Q: The target is a bacterial single-stranded DNA-binding protein: MNINQLVVAGRLTKDAENSQTQKGTSMSKFRLAVNDRRNDDTLFLNVLCFGKMAEALGPHLNKGLLVGVQGKLKIDDYEDKEGVKRTSVCVMADDISLGPKNGDGASKSKSSESSDESVPF
The starting minibinder is: GGPILLAINVPKEKEDELKEILEKNAKEILAKYKKKDNVIFIVKLDSEEELEKLKEKIKEKGLEKDVELFGNDNVIVWEEDGKKVYLPAIYYER

This is the structural model for those sequences.
Amino acid sequence: MNINQLVVAGRLTKDAENSQTQKGTSMSKFRLAVNDRRNDDTLFLNVLCFGKMAEALGPHLNKGLLVGVQGKLKIDDYEDKEGVKRTSVCVMADDISLGPKNGDGASKSKSSESSDESVPF
Amino acid sequence: GGPILLAINVPKEKEDELKEILEKNAKEILAKYKKKDNVIFIVKLDSEEELEKLKEKIKEKGLEKDVELFGNDNVIVWEEDGKKVYLPAIYYER
């Protein structure tokens, strides 16, 4: 059985960094602050997004935005340039759901009233 | 514009041979990822000319068929607390 899925929701700590690989694949990278109410702690988690999702969503991924992320956890050990052993942790996003930006109840209303077949958010 | 970042995959048995070549022919070795059967080096080069010279040295030492080069910015750069983290995109890109 091979299961690797992580589901988290949090707010961006700063605007996403949007770029392209040299192959031209769009990439968006950002960091989430995820609150743990049980411990009154905050988890900080790096997120990578590639391809059409990065291209479409990247420009909208701004500081403070609430997002939900579904993806795979990736942990890699490496040696840095000074030979020091370090660990890299990130989420490779499979899906990103944007939360409300401006208390936009009209977006939900628009999905019900702005078209006959509103696209759910 | 700026330096070329290159990810280079090699079988574990050839790690030391490749490292020697990189130390002499790359501007800097930025990171090393050890996996079960292979090693990935992240390196910095100053130019396309240096990339071609590195390829020739790899061929000259008989490593051409052992090495996979993931040039063309297949390196993800992430900054945390003023420190850069270099990730090989081939392991993260879908």

A: All structures and outcomes here are computed, with each design judged at its predicted interface, and none is measured.

Q: What does Y to L at binder position 91 do? This loop tyrosine grazes target K74.

A: It is predicted to be helpful, and the variant becomes the template. Leucine only brushes target K74 and D76, so the contacts leave the gain unexplained.

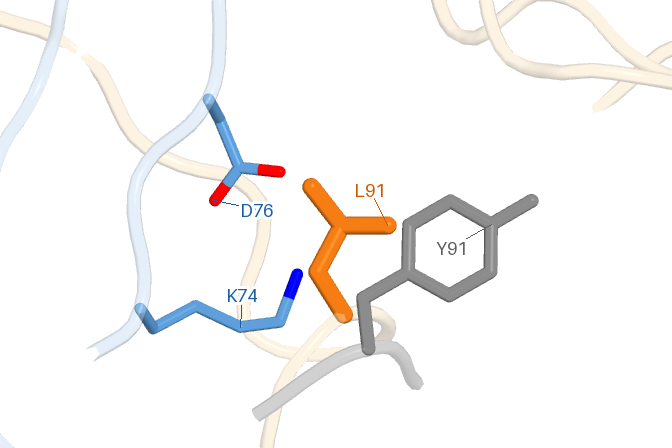
Y to L at position 91 beside target K74 and D76, with the old side chain gray, the new one orange and target residues blue. Dashes in these pictures mark polar contacts in a single prediction; the text counts only contacts that most of the models share.

Q: What about A to K at position 31 with Y to F at position 92? A31, in strand 2, skims target Y78 and E79. Loop residue Y92 rests on target L48, F50, K74 and M92 and hydrogen-bonds to D76.

A: The variant underperforms badly in silico and is dropped. No reliable binding arrangement emerges. Phenylalanine lacks the hydroxyl that likely anchors Y92, but the bulkier lysine could also be responsible.

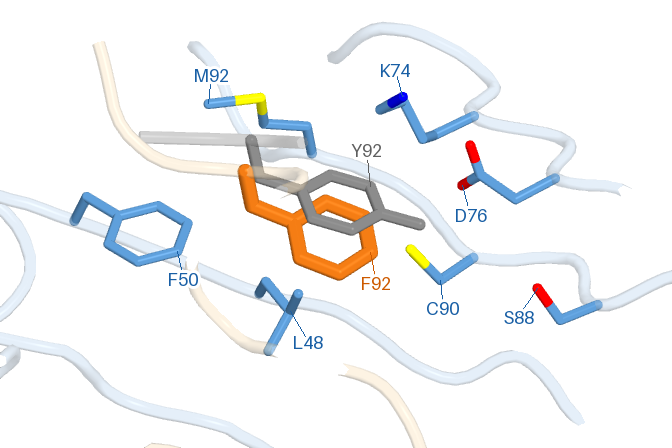
Y to F at position 92 among target L48, F50, K74, D76 and M92.

Q: Take E to R at position 80 with R to E at position 94. E80, in strand 5, forms a salt bridge with target R31 and a hydrogen bond with N46. The terminal R94 lies near target K23.

A: The modelled interaction gets weaker, so the template stays. R80 loses both bonds and faces target R31 with the same charge, a likely cost. E94 hardly reaches target K23.

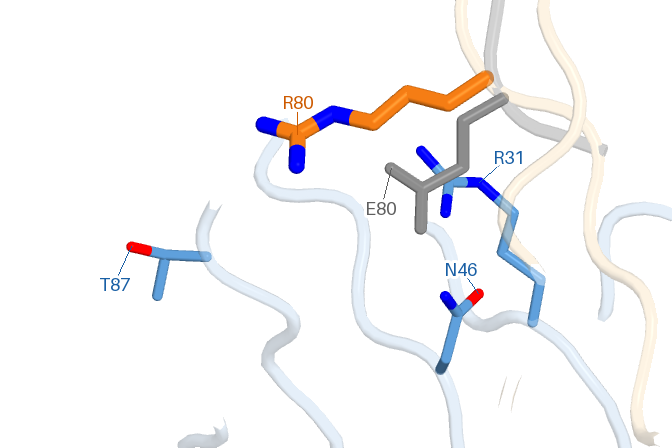
E to R at position 80 beside target R31 and N46.

Q: And E to S at position 80 with L to D at position 91, replacing the partner of target R31 and N46 and the leucine near target K74 and D76?

A: The pair is predicted to be harmful and is discarded. Serine only grazes target R31, while D91 puts negative charge near target D76. Either could hurt.

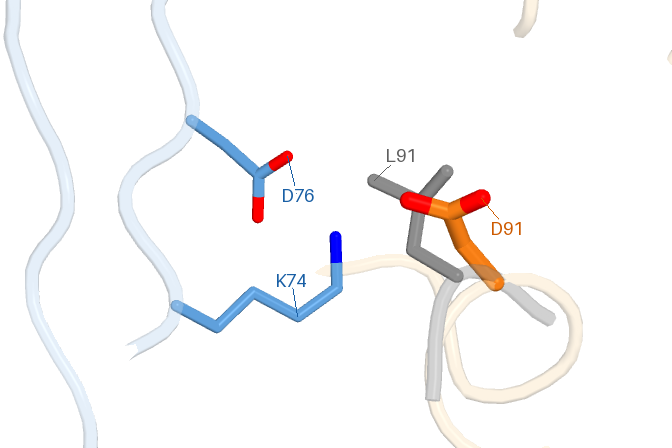
L to D at position 91 beside target K74 and D76.

Q: In strand 6, V85 lies against target Y78 and L87 brushes target S88. What of V to I at position 85 with L to F at position 87?

A: This underperforms in silico and is not kept. I85 still meets target Y78 and F87 presses on target S88, so the contacts offer no clear cause.

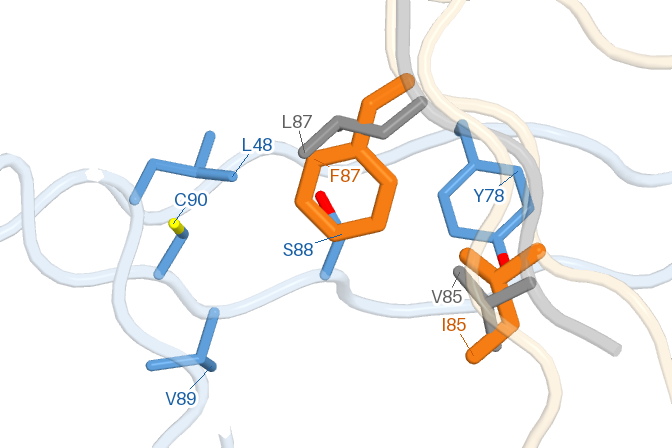
V to I at position 85 and L to F at position 87 near target Y78 and S88.

Q: What does E to P at position 80 do to the link with target R31 and N46?

A: The modelled interaction weakens, and the template stands. Proline touches target N46 but makes neither bond. Despite new loop contacts, binder I76 loses target K29 and L48, suggesting that proline also distorts the strand.

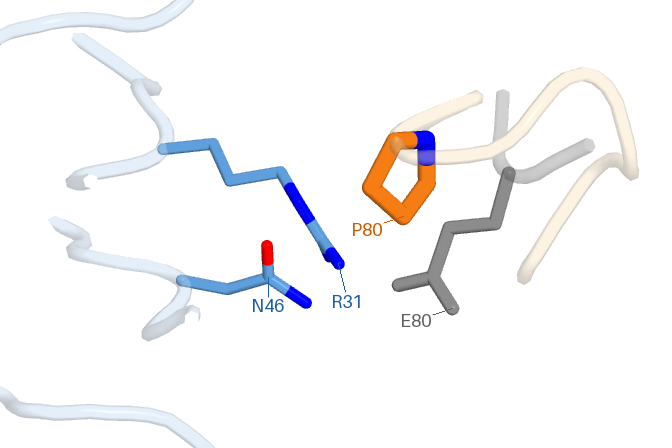
E to P at position 80 near target R31 and N46, with the old binder laid onto the new pose.

Q: Consider K to E at position 32 with D to M at position 73. K32, in strand 2, holds target E79 through backbone hydrogen bonding, packing and a salt bridge. Loop residue D73 touches target T21.

A: They are predicted to be very harmful and are rejected. The binder shifts, and neither new residue keeps a stable contact. Repulsion between E32 and target E79 is plausible, though methionine may contribute.

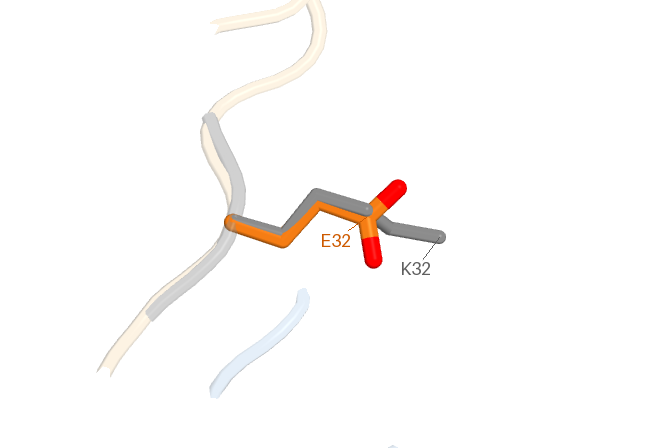
K to E at position 32, with the old binder laid onto the new pose and no target residue close enough to draw.

Q: How about V to M at position 85, against target Y78?

A: It is predicted to be harmless, leaving the template unchanged. Methionine reaches target S88 as well as Y78, but binder E80 loses its hydrogen bond to target N46, perhaps offsetting that.

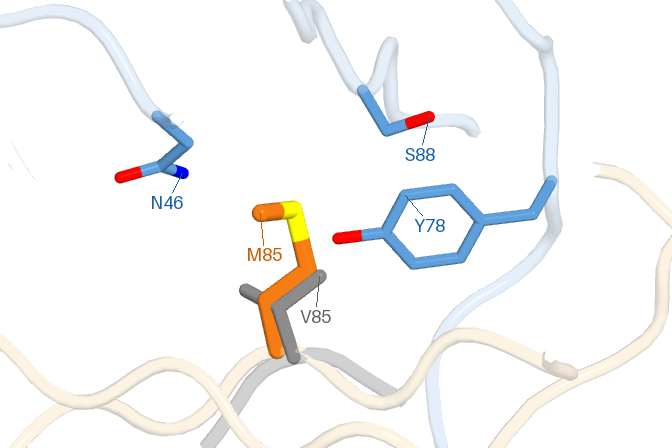
V to M at position 85 near target N46, Y78 and S88.

Q: Binder W78, in strand 5, covers target K29, F30, N46, V47 and L48. What does W to H at position 78 do?

A: The modelled interaction gets weaker, so tryptophan stays. Histidine touches and hydrogen-bonds to target N46 alone. A small polar ring probably covers this partly nonpolar patch poorly.

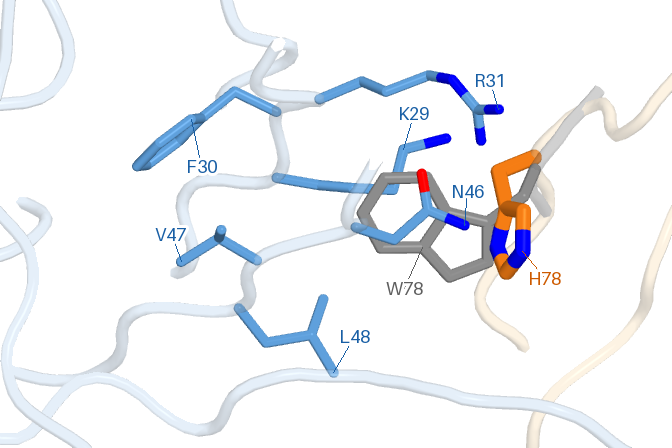
W to H at position 78 among target K29, F30, N46, V47 and L48.

Q: And L to M at position 91, where leucine skims target K74 and D76?

A: It performs about equally in silico and is not adopted. Methionine settles against target D76, suggesting room for either nonpolar chain.

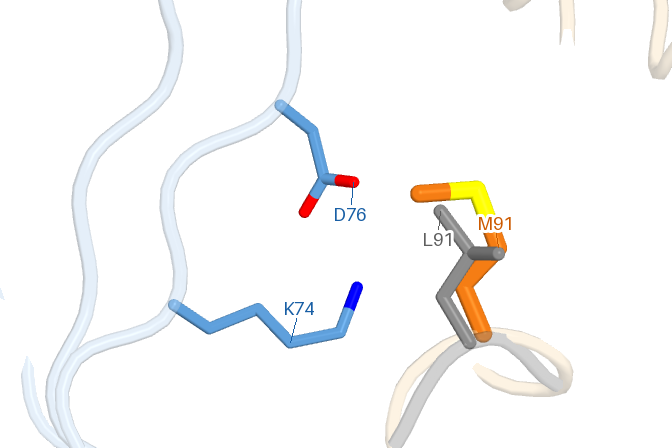
L to M at position 91 beside target K74 and D76.

Q: What about D to A at position 73 with N to D at position 74? In this loop, D73 touches target T21, while N74 contacts and hydrogen-bonds to target Q22.

A: The variant outperforms in silico and becomes the template. A73 keeps target T21, and D74 lies against target Q22, bonding to its backbone. That bond may secure the loop, but the mutations' shares cannot be separated.

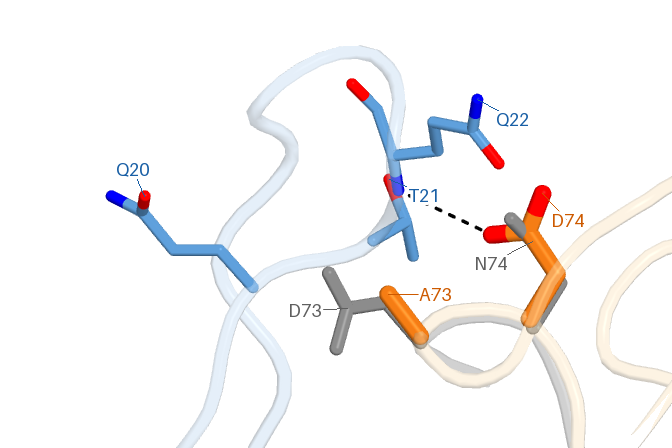
D to A at position 73 and N to D at position 74 beside target T21 and Q22.

Q: Take I to S at position 4 with Y to W at position 33. I4, in strand 1, has no lasting target contact; Y33, in strand 2, sits on target D76 and Y78.

A: The pair is predicted to be harmless, and the template stays. S4 also lacks stable contact. The larger W33 additionally reaches target S88, with no net benefit here.

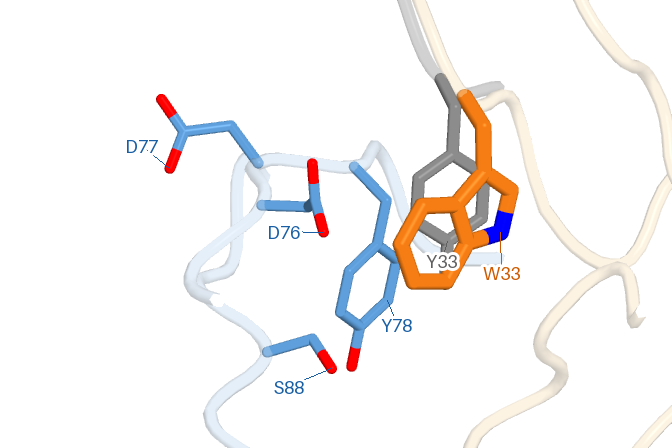
Y to W at position 33 near target D76, Y78 and S88.

Q: What does D to S at position 74 do, where aspartate rests on target Q22 and bonds to its backbone?

A: The modelled interaction holds steady, and aspartate is retained. Serine loses the packing but keeps the bond, and binder L69 adds another to target Q22. Negative charge seems dispensable here.

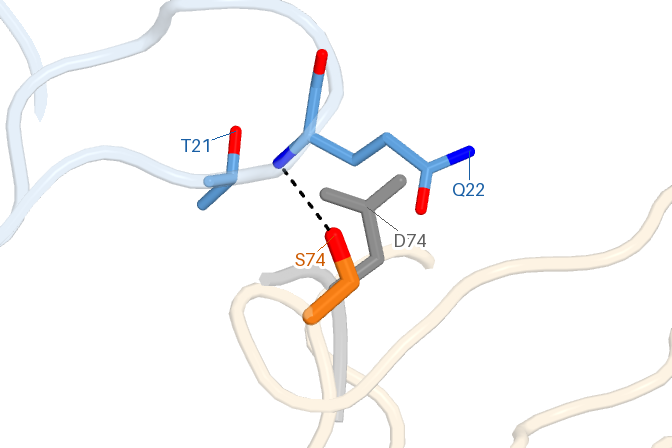
D to S at position 74 beside target T21 and Q22.

Q: And A to D at position 73 with I to Q at position 76? A73 touches target T21; I76, in strand 5, lies on target M27, K29 and L48.

A: This underperforms severely in silico and is dropped. D73 merely skims target Q20, T21 and M27, while Q76 keeps target M27 and K29 but loses L48. Polar glutamine probably suits that greasy surface poorly, though restoring D73 may also cost.

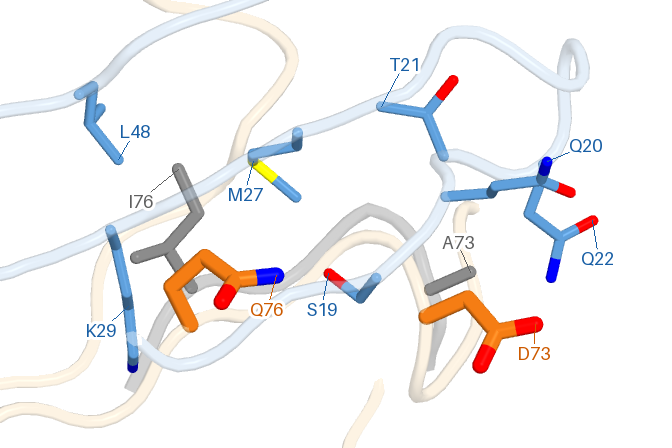
I to Q at position 76 and A to D at position 73 near target T21, M27, K29 and L48.

Q: What of L to H at position 30 with D to H at position 74? L30, in strand 2, pairs backbone to backbone with target K81, and D74 holds target Q22.

A: The modelled interaction gets much weaker, so neither is kept. Both hydrogen bonds survive, and H74 adds target T21. Binder I76 loses target K29, but the contacts hardly explain so large a drop.

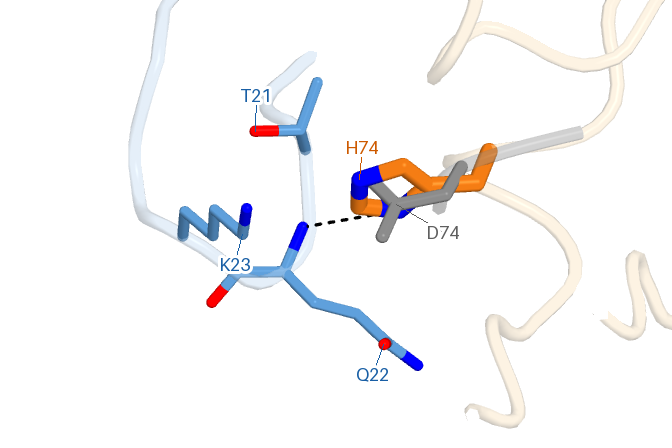
D to H at position 74 near target T21, Q22 and K23.

Q: Consider Y to W at position 33 with W to F at position 78. Y33 meets target D76 and Y78; binder W78 spans target K29, F30, N46, V47 and L48.

A: They are predicted to be helpful and enter the template. W33 adds target S88, while F78 keeps target K29, N46 and L48. Phenylalanine may supply enough nonpolar cover with less bulk. W33 brought no gain alongside S4, hinting at F78 or the combination, but neither is isolated.

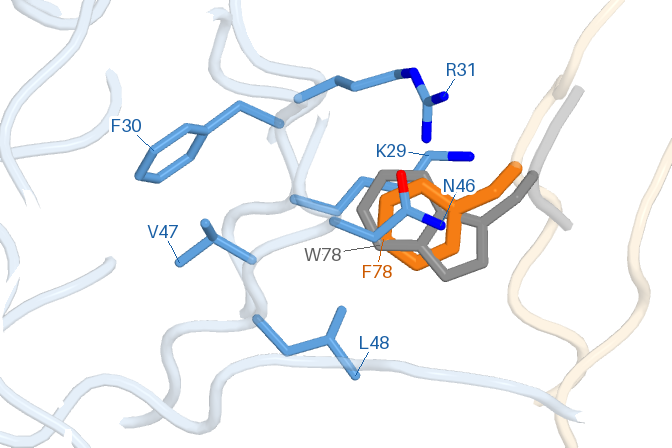
W to F at position 78 among target K29, F30, N46, V47 and L48.

Q: How about D to L at position 74, at the contact with target Q22?

A: It is predicted to be very harmful and is rejected. The binder has no dependable placement. Leucine's side chain cannot hydrogen-bond as asparagine, aspartate and serine can, which probably unsettles the loop.

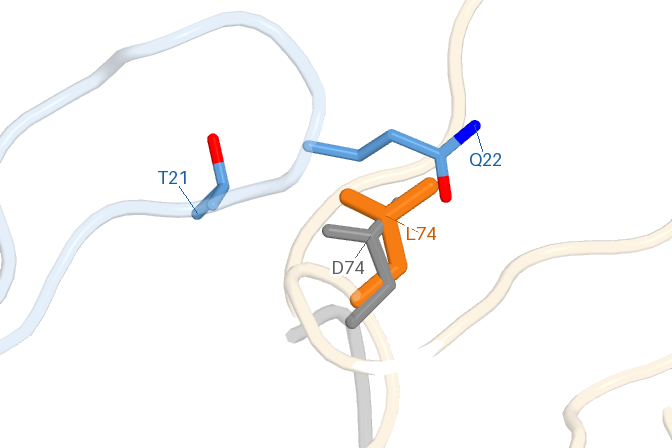
D to L at position 74 near target T21 and Q22, with the variant laid onto the earlier design's pose.

Q: And F to A at position 70 with E to D at position 80? F70, in strand 4, brushes target Q22; E80 bonds to target R31 and N46.

A: The variant underperforms in silico and is set aside. A70 still brushes target Q22, and D80 keeps the salt bridge but loses target N46. Shorter reach may matter, or removing the ring may loosen the binder's fold.

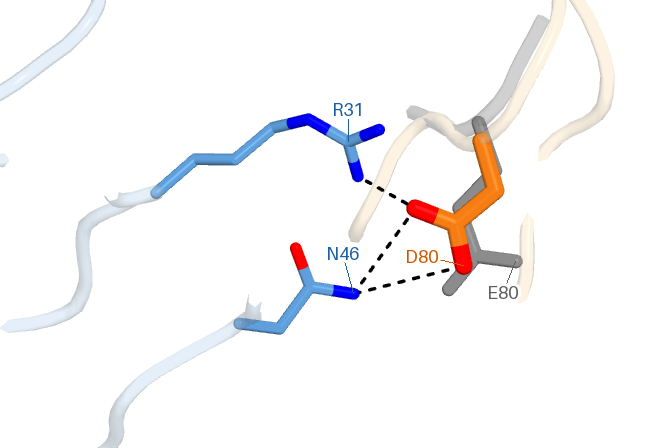
E to D at position 80 beside target R31 and N46.

Q: What about L to I at position 30 with D to S at position 74, which hold target K81 and Q22 respectively?

A: The modelled interaction gets far weaker, and the template stands. I30 keeps its backbone bond, but S74 now only grazes target Q22. Serine alone was tolerated on an earlier template, so isoleucine or the changed surroundings may be responsible.

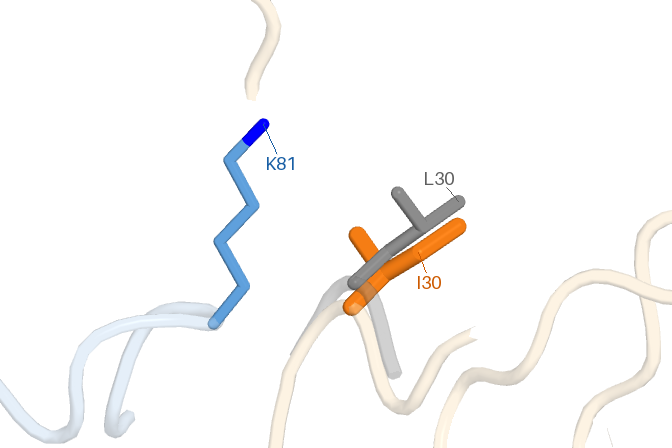
L to I at position 30 beside target K81.

Q: Which design comes out best?

A: The template carrying Y to W at position 33, D to A at position 73, N to D at position 74, W to F at position 78 and Y to L at position 91. It far outperforms the start in silico, with a confidently predicted interface.

Its sequence is: GGPILLAINVPKEKEDELKEILEKNAKEILAKWKKKDNVIFIVKLDSEEELEKLKEKIKEKGLEKDVELFGNADVIVFEEDGKKVYLPAILYER

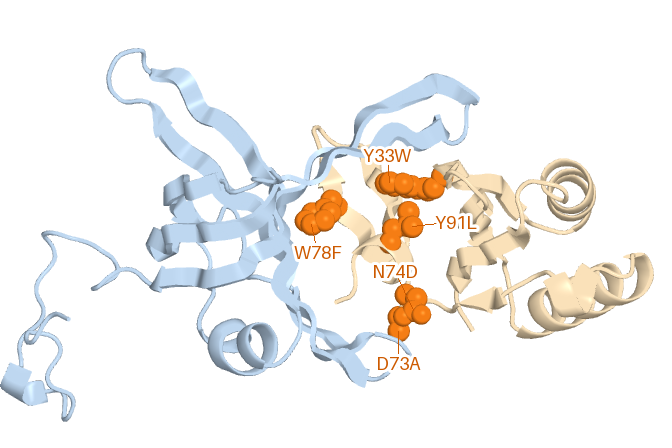
The whole final complex, with the target pale blue, the binder pale orange and side chains differing from the start as orange spheres.

Q: What does this target want from a binder?

A: The predictions favor backbone pairing from binder L30 and K32 to target K81 and E79, with complementary charges: binder E28, K32, K35 and E80 opposite target K81, E79, D76 and R31.

They favor nonpolar cover from binder I76 on target M27 and L48, F78 on target K29, N46 and L48, and an aromatic at position 33 with V85 on target Y78. Binder Y92 combines packing around target F50 with a hydrogen bond to target D76. Position 91 suits leucine or methionine, and the loop at target T21 and Q22 suits alanine at position 73 beside a small hydrogen-bonding residue at 74.

They disfavor histidine at binder position 78, leucine at 74 and proline at 80. On evidence from paired mutations only, also avoid reversing charge at 32 or 80, putting glutamine at 76, and replacing L30 or Y92.